# Reshaping a minibinder's interface with a PD-(D/E)XK nuclease domain protein

The target is a PD-(D/E)XK nuclease domain-containing protein from the FCB group, or possibly one domain of it: MRRQPNTVGGGSRTNENGLSFEGRTDLLESFNNHPDFEVKENKVFQDNRLVGEYYEKHNFYNHFLEINGVDWKNIISKKYLPDSIFVNLKNNTIYVIEKKFQQDSGSVDEKLQTCDFKKKIYQKLLDSLDYEVNYYYLLNDWFTKPQYKDVFDYIESVNCKKFIEFIPFEELGL

The starting binder has 69 residues in two helices: MSIKEIKKEIKKARRRARYNAKRNLEVINILLKDAKEKKDKEKKEELIEAAEETFEELKETLELIKILE

Predicted starting complex, target first:
């Protein structure tokens, strides 16, 4: 049975087109391919109601934080650029999504050990706006290897999450 | 709750209300632009209704900004 389209990533069209990991896990494209959602600019609509907004990298600072009057230079010592941010306007929660792709052995699980620090950084930035922060890893199937058990246990222990190949929309509060 | 904490909560609410008002206005503009280009009468009316609902939200947000100022 093909994967249901209720996810970021993992859609049948995405897999059939042979897209790169970044392409098949594109957040806005995942929403736009689902019949219940429509994307206009960086805004996600459901039944013509705005349910969320997308930001990435410098756009999070320039188009979300700055416009909301958050002076990040007075809060953190350097920019920490997110891969993807989904702002859920129904539950006032920001989902920071960090994508990691691996095909060869390497030290990528050290990069998976930073989630608690990063989550706390983003919570500092968003504290004045009364948003909650969730921090998610979106990983390719390389990370199903058993050597990652300890780092996955760590991620769970600090109330962060990891997902293999796809994130269900309900994990984004939708 | 202390007076200091109450003042902090008011500042948070004011910032959020101002951002929400800007977002509501952007949404209204998007929906109306879409409706102007739509040929299907039923879909056009759905977009106009959504813009009207968003405008009611904008009015509430503007009243909140006035109260918090």

Binder helix 1 runs from a target loop at D127 to Y131, past a target helix bearing F64, I67 and N68, and across strands carrying K40, K43, F45, L50, E53 and Y55. Helix 2 meets the target's N48 and R49.

Structures and binding changes alike come from a model's assessment of each variant, and none is measured. Every replacement is made in the working design, meaning the best binder so far.

## Helix 2 and the middle of the interface

The first design carries T61V and L64I, at helix 2 positions with no lasting target contact. Its predicted binding is on par with that of the starting binder, which remains the working design. The new side chains also stay clear of the target, which probably explains the tie.

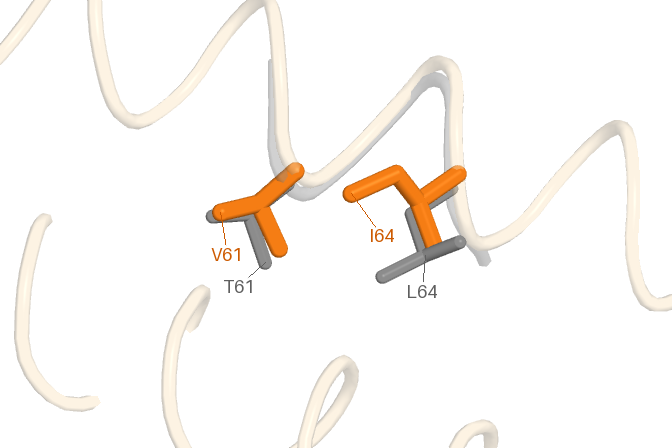
T61V and L64I, with old side chains gray and new ones orange; target residues, blue in other close-ups, are too distant to appear. These views use one predicted model apiece and draw its polar contacts as dashes; the text counts only contacts that most of the models share.

Next come I3E, R16V and R23V. I3 lies off the interface, R16 hydrogen-bonds to target N92 and the backbone of L129 and D130, and R23 rests against target L50 and L89 while pairing with E53. With these in place, the binder is predicted to underperform the working design, and the set is dropped. No reliable bound structure emerges, so contacts cannot explain the loss.

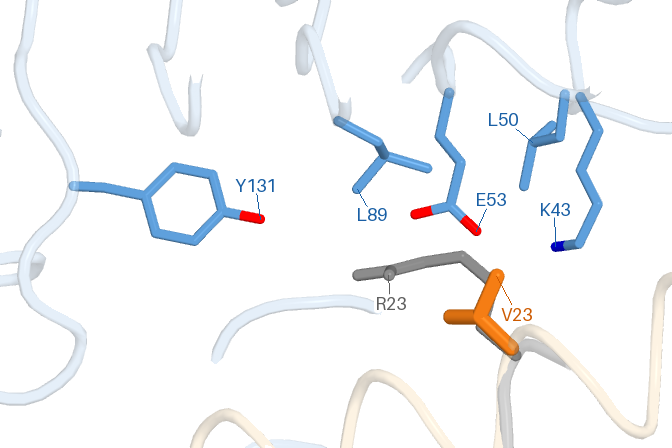
R23V near target K43, L50, E53, L89 and Y131.

R23V alone removes the same arginine and its salt bridge to target E53. Compared with the working design, this binder shows a gain in predicted affinity, and the replacement is kept. Valine only grazes target K43, L50, E53 and L89. A small hydrophobic residue may suit a spot between two leucines, whereas arginine brings bulk and positive charge near the target's K43.

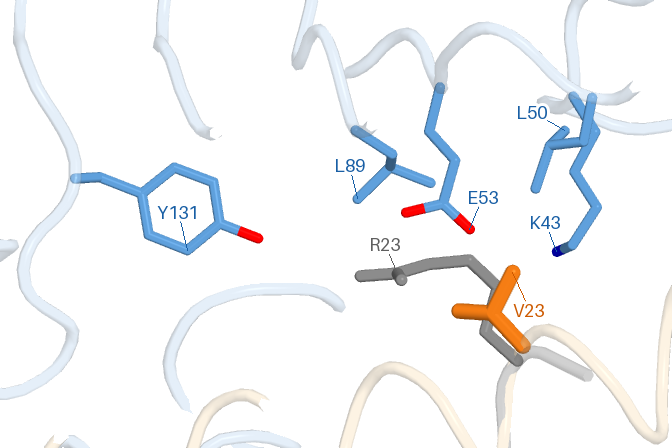
R23V among target K43, L50, E53, L89 and Y131.

## Helix 1 and the target's D130 loop

The next design combines R15K, R16M and I30H. R15 hydrogen-bonds to target G69 and S128, R16 forms a salt bridge with target D130, and I30 lies against target K40, E41 and F45. Predicted binding is far worse than the working design's, so none is kept. The binder cannot be placed with confidence. Losing both arginines at the loop is a plausible cause, but I30H could also contribute.

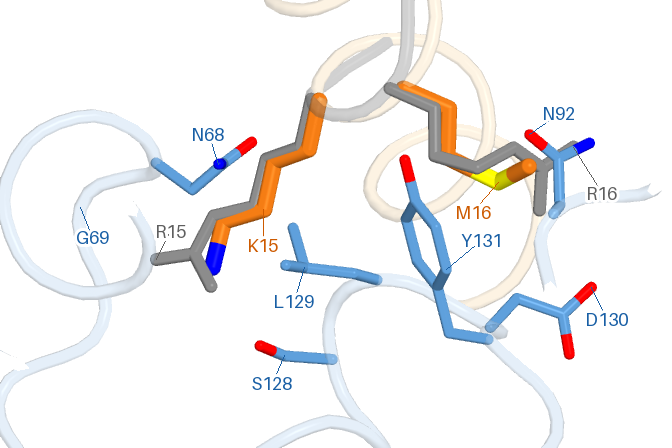
R16M and R15K, laid onto the earlier design's pose, near target N68, G69, N92 and S128 to Y131.

A13Q, R16V and V27A follow. A13 has no steady partner, R16 touches target L129, D130 and Y131, and V27 touches target K43, F45 and L50. Together the replacements help predicted binding and are carried forward. V16 nestles against the same loop residues, A27 still covers target F45 and L50, and Q13 just reaches target D130. Binder K12 and V23 also gain packing, suggesting that shorter side chains let the helix settle closer. Since both valines are now accommodated, I3E becomes a suspect in the earlier loss, though it is never tested alone.

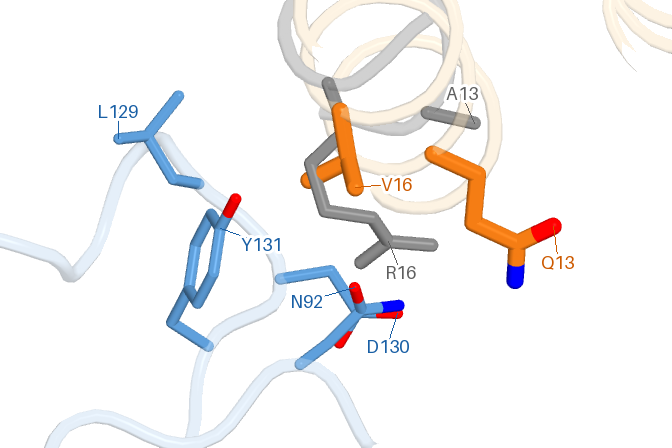
R16V and A13Q beside target N92, L129, D130 and Y131.

## The strand edge and its surroundings

D34T and E46H replace two acids. D34 pairs with target K40 but sits near the like-charged E38, while E46 brushes target N48. This variant's computed binding is level with that of the working design, which stays. T34 and H46 only skim target K40 and N48, respectively. Losing an attraction and a repulsion together may roughly cancel.

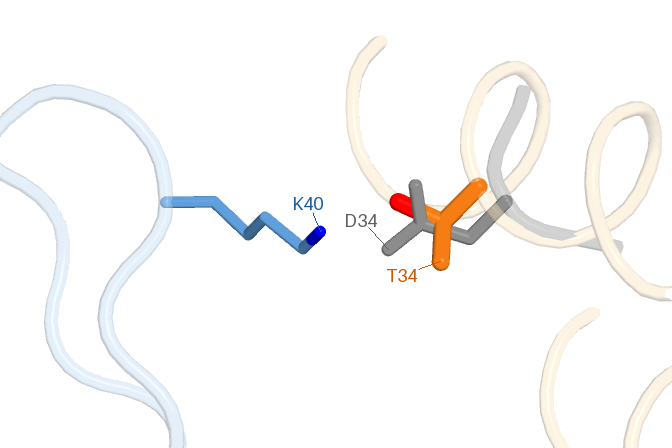
D34T beside target K40.

K33R changes a lysine with no steady target contact. With it in place, the binder is predicted to match the working design, so K33 stays. The arginine forms a salt bridge with target E41, but such peripheral pairs compete with water and may add little.

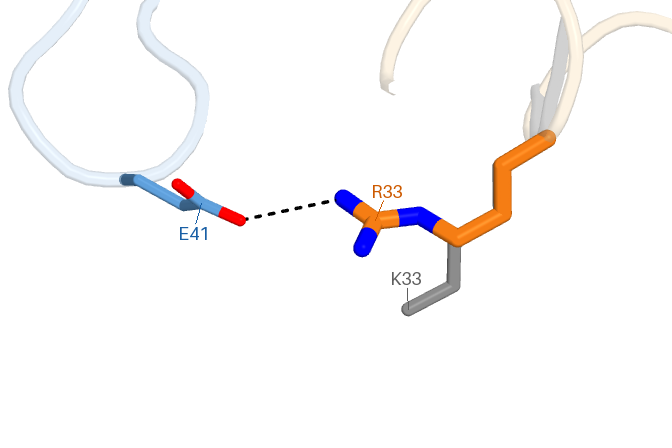
K33R beside target E41.

N20R, L31F and D34T come together. N20 lightly touches target L89, N92 and Y131, L31 lies against target F45 and N48, and D34 pairs with target K40. Relative to the working design, predicted affinity falls, and the set is discarded. R20 hydrogen-bonds to the backbone of target L89, F31 keeps leucine's partners, and T34 gives up the salt bridge. Binder Y19 also loses its hydrogen bond to target Y55, so the larger side chains may be nudging the helix aside.

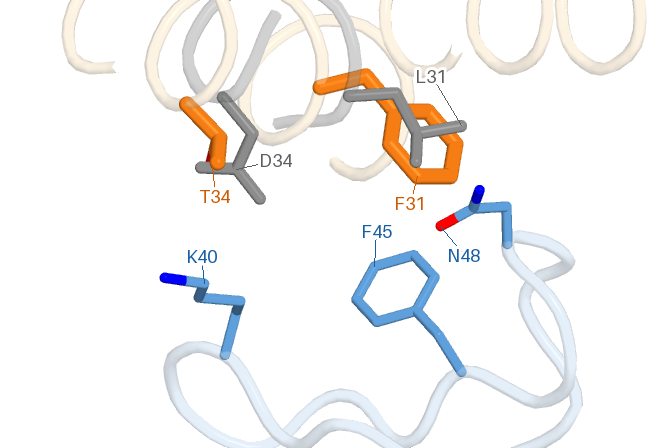
L31F and D34T with target K40, F45 and N48.

E42K reverses a charge on helix 2, away from the interface. Predicted binding is about equal to that of the working design, which is retained. The lysine finds no target partner either, the likely reason so little changes.

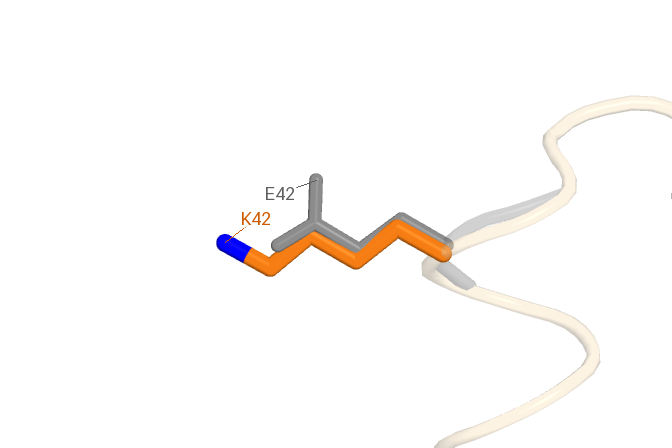
E42K, with no target residue close enough to draw.

## The central leucines and the D130 loop

Q13A and V23R restore two starting residues. Q13 grazes target D130, and V23 sits against target K43, L50 and L89. The pair severely hinders predicted binding and is dropped. A13 touches nothing steadily, while R23 regains the salt bridge to target E53 and hydrogen-bonds to Y131. Binder K12, R15 and V16 all lose loop contacts, suggesting that accommodating arginine disturbs the fit further along the helix.

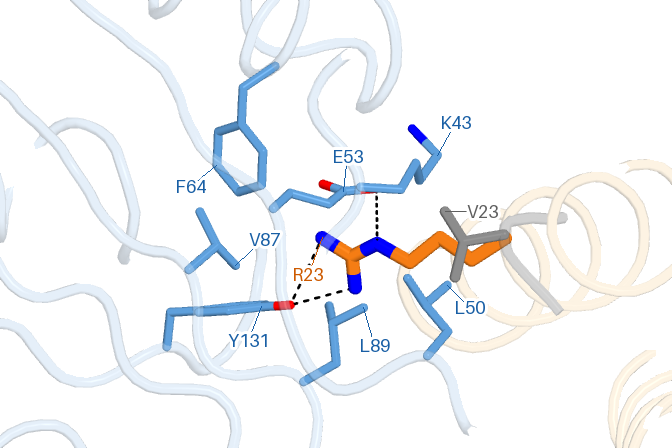
V23R among target K43, L50, E53, L89 and Y131.

E9K replaces a glutamate lying near the target's equally negative D130. This variant's predicted binding is stronger than the working design's, and it takes over. K9 forms a salt bridge with that aspartate, and binder Q13, V16 and N20 gain contacts. Turning repulsion into attraction probably draws this end of the helix in.

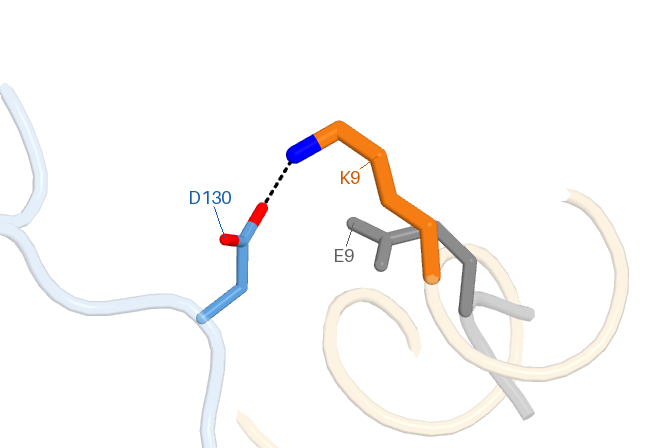
E9K beside target D130.

## The flanks of the site

On binder helix 2, A50G and E53V replace an alanine resting on target N48 and a glutamate paired with target R49. With both in place, the binder is predicted to outperform the working design, and both are kept. G50 hardly reaches target N48, while V53 lies against R49. Nonpolar packing along the arginine may serve better than an exposed salt bridge, though the two effects are not separated.

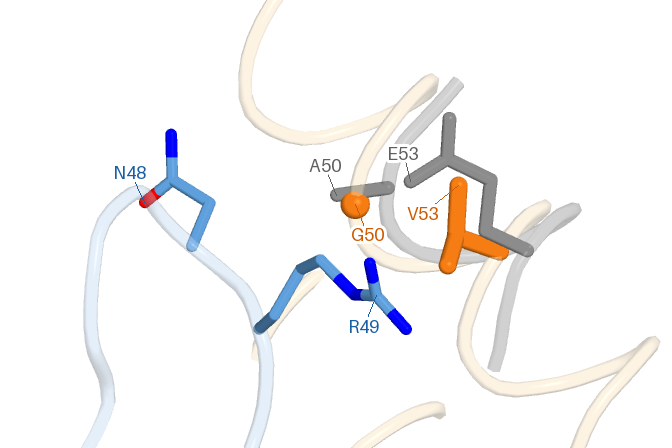
E53V and A50G with target N48 and R49.

K22Y replaces a lysine that leans on target I67. Compared with the working design, predicted affinity is essentially unchanged, and K22 stays. Tyrosine leans on the same isoleucine, apparently offering little beyond what lysine's carbon chain supplies.

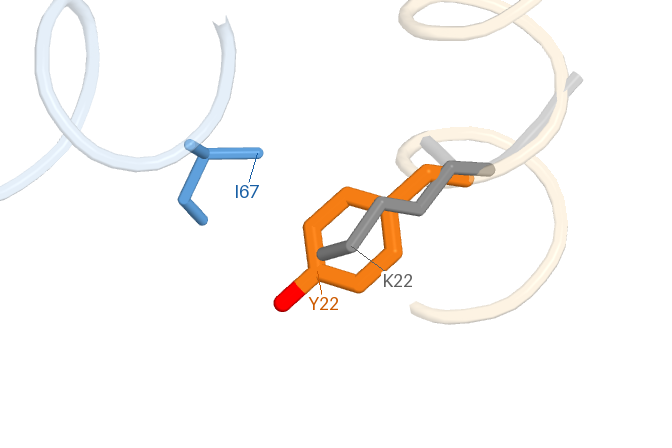
K22Y beside target I67.

## Along the binding face of helix 1

V23R, N24L and L31F change the face over the strands. V23 touches target K43, L50, E53 and L89, N24 brushes target L50, and L31 rests on target F45. Predicted binding is far worse than that of the working design, which stands. L24 and F31 both add packing, but R23, while pairing with target E53, sits close to the positive K43, and binder K12 and Q13 lose loop contacts. Arginine is the leading suspect, given the earlier single replacement at 23.

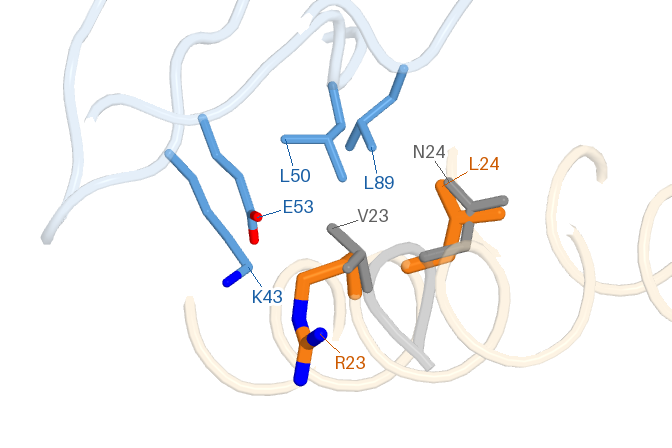
V23R and N24L with target K43, L50, E53 and L89.

Q13A, V16R and G50A are all reversions. Q13 now hydrogen-bonds to target D130, V16 fits against target N92 and L129 to Y131, and G50 skims target N48. The combination hinders predicted binding and is set aside. R16 makes hydrogen bonds and a salt bridge at the loop, and A50 regains its packing, but A13 loses contact and binder R15, Y19 and N20 each give up an interaction. Arginine's bonds may come at its neighbours' expense.

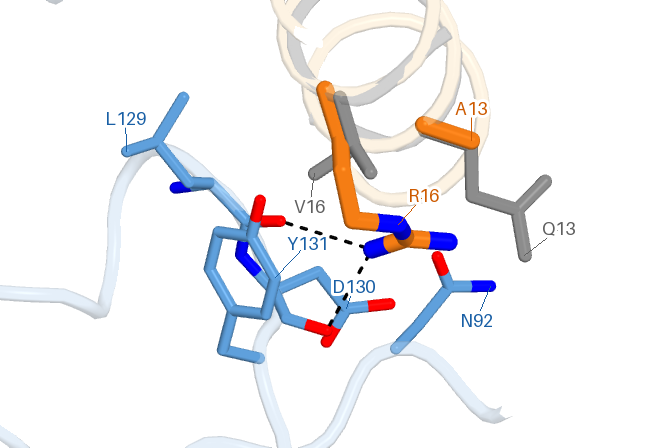
V16R and Q13A with target N92, L129, D130 and Y131.

Y19R and K22R face the target helix. Y19 hydrogen-bonds to target E53 and Y55 with its ring against F64, I67 and N68, and K22 touches target I67. This variant's predicted binding is much weaker than the working design's, and it is rejected. R19 pairs with target E53 and bonds to Y131, and R22 bonds to target N68, but the contacts with Y55 and I67 disappear. Arginine probably cannot reproduce tyrosine's combination of a flat ring and a well-placed hydroxyl.

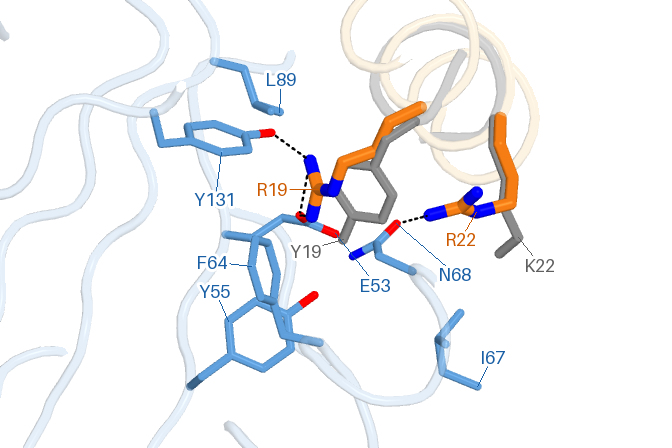
Y19R and K22R with target E53, Y55, F64, I67, N68 and Y131.

R15M and L31Y are next. R15 hydrogen-bonds to target S128 and the backbone of N68, while L31 rests on target F45. With these in place, the binder is predicted to fall far short of the working design, so neither is kept. There is no dependable structure to interpret. Methionine cannot make arginine's hydrogen bonds, and tyrosine may be too bulky, so either could be responsible.

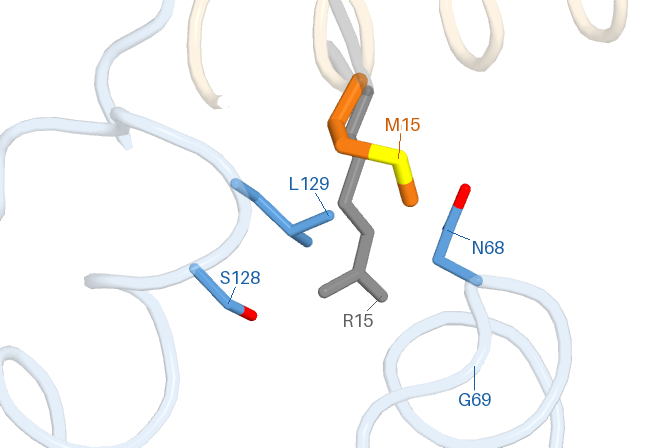
R15M near target N68, G69, S128 and L129.

N20T and N24E replace one asparagine that hydrogen-bonds to target N92 and another that grazes target L50. Compared with the working design, this binder gains predicted affinity, and both replacements are adopted. T20 only brushes target L89 and N92, E24 lies against target L50, and binder I30 recovers contact with target F45 while leaving K43. Better packing over the strands may outweigh the lost hydrogen bond.

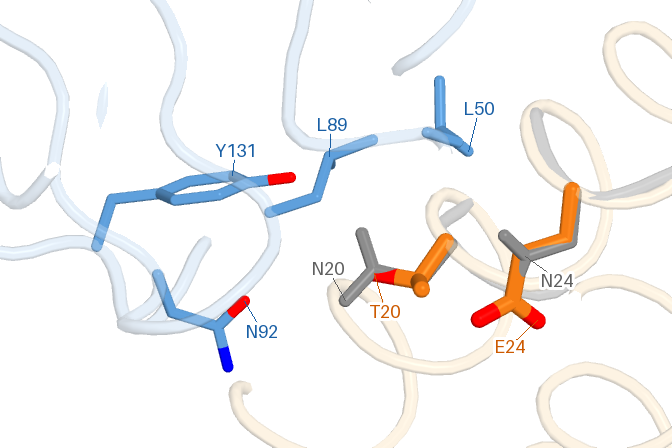
N20T and N24E with target L50, L89, N92 and Y131.

## The whole interface

The best design overall, predicted to bind far better than the start, carries E9K, A13Q, R16V, N20T, R23V, N24E, V27A, A50G and E53V: MSIKEIKKKIKKQRRVARYTAKVELEAINILLKDAKEKKDKEKKEELIEGAEVTFEELKETLELIKILE

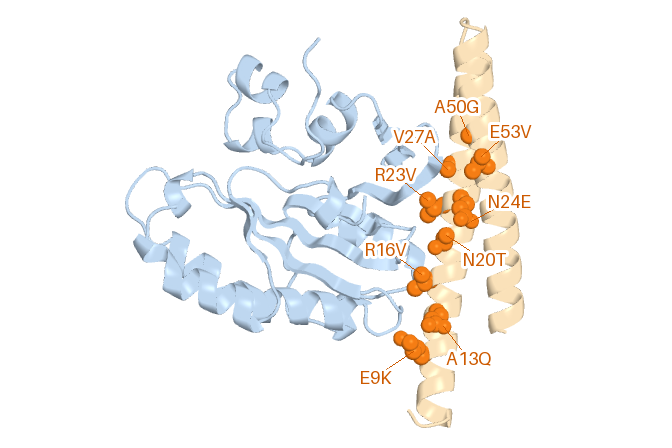
The final complex, with the target pale blue, the binder pale orange and side chains that differ from the start as orange spheres.

The predictions favor compact side chains where binder helix 1 meets hydrophobic target residues: V16 against L129 and Y131, V23 between L50 and L89, and A27 over F45, flanked by the aliphatic I30 and L31. Around the target's D130 loop they favor positive or hydrogen-bonding binder residues, namely K9, K12, Q13 and R15. They also favor keeping binder Y19, with its ring against the target helix and its hydroxyl reaching the strands. Binder T20, E24, G50 and V53 complete the preferred surface. Only R23V and E9K show predicted gains on their own, so the other preferences rest on grouped replacements or modelled contacts.

The predictions disfavor arginine at 23 and glutamate at 9. Designs that introduce arginine at 16, 19 or 20, an aromatic ring at 31, or a substitute for R15 also fare worse, although always alongside other changes. An extra salt bridge is no guarantee against this target: the modelled advantage seems to lie with side chains that let the whole helix sit close.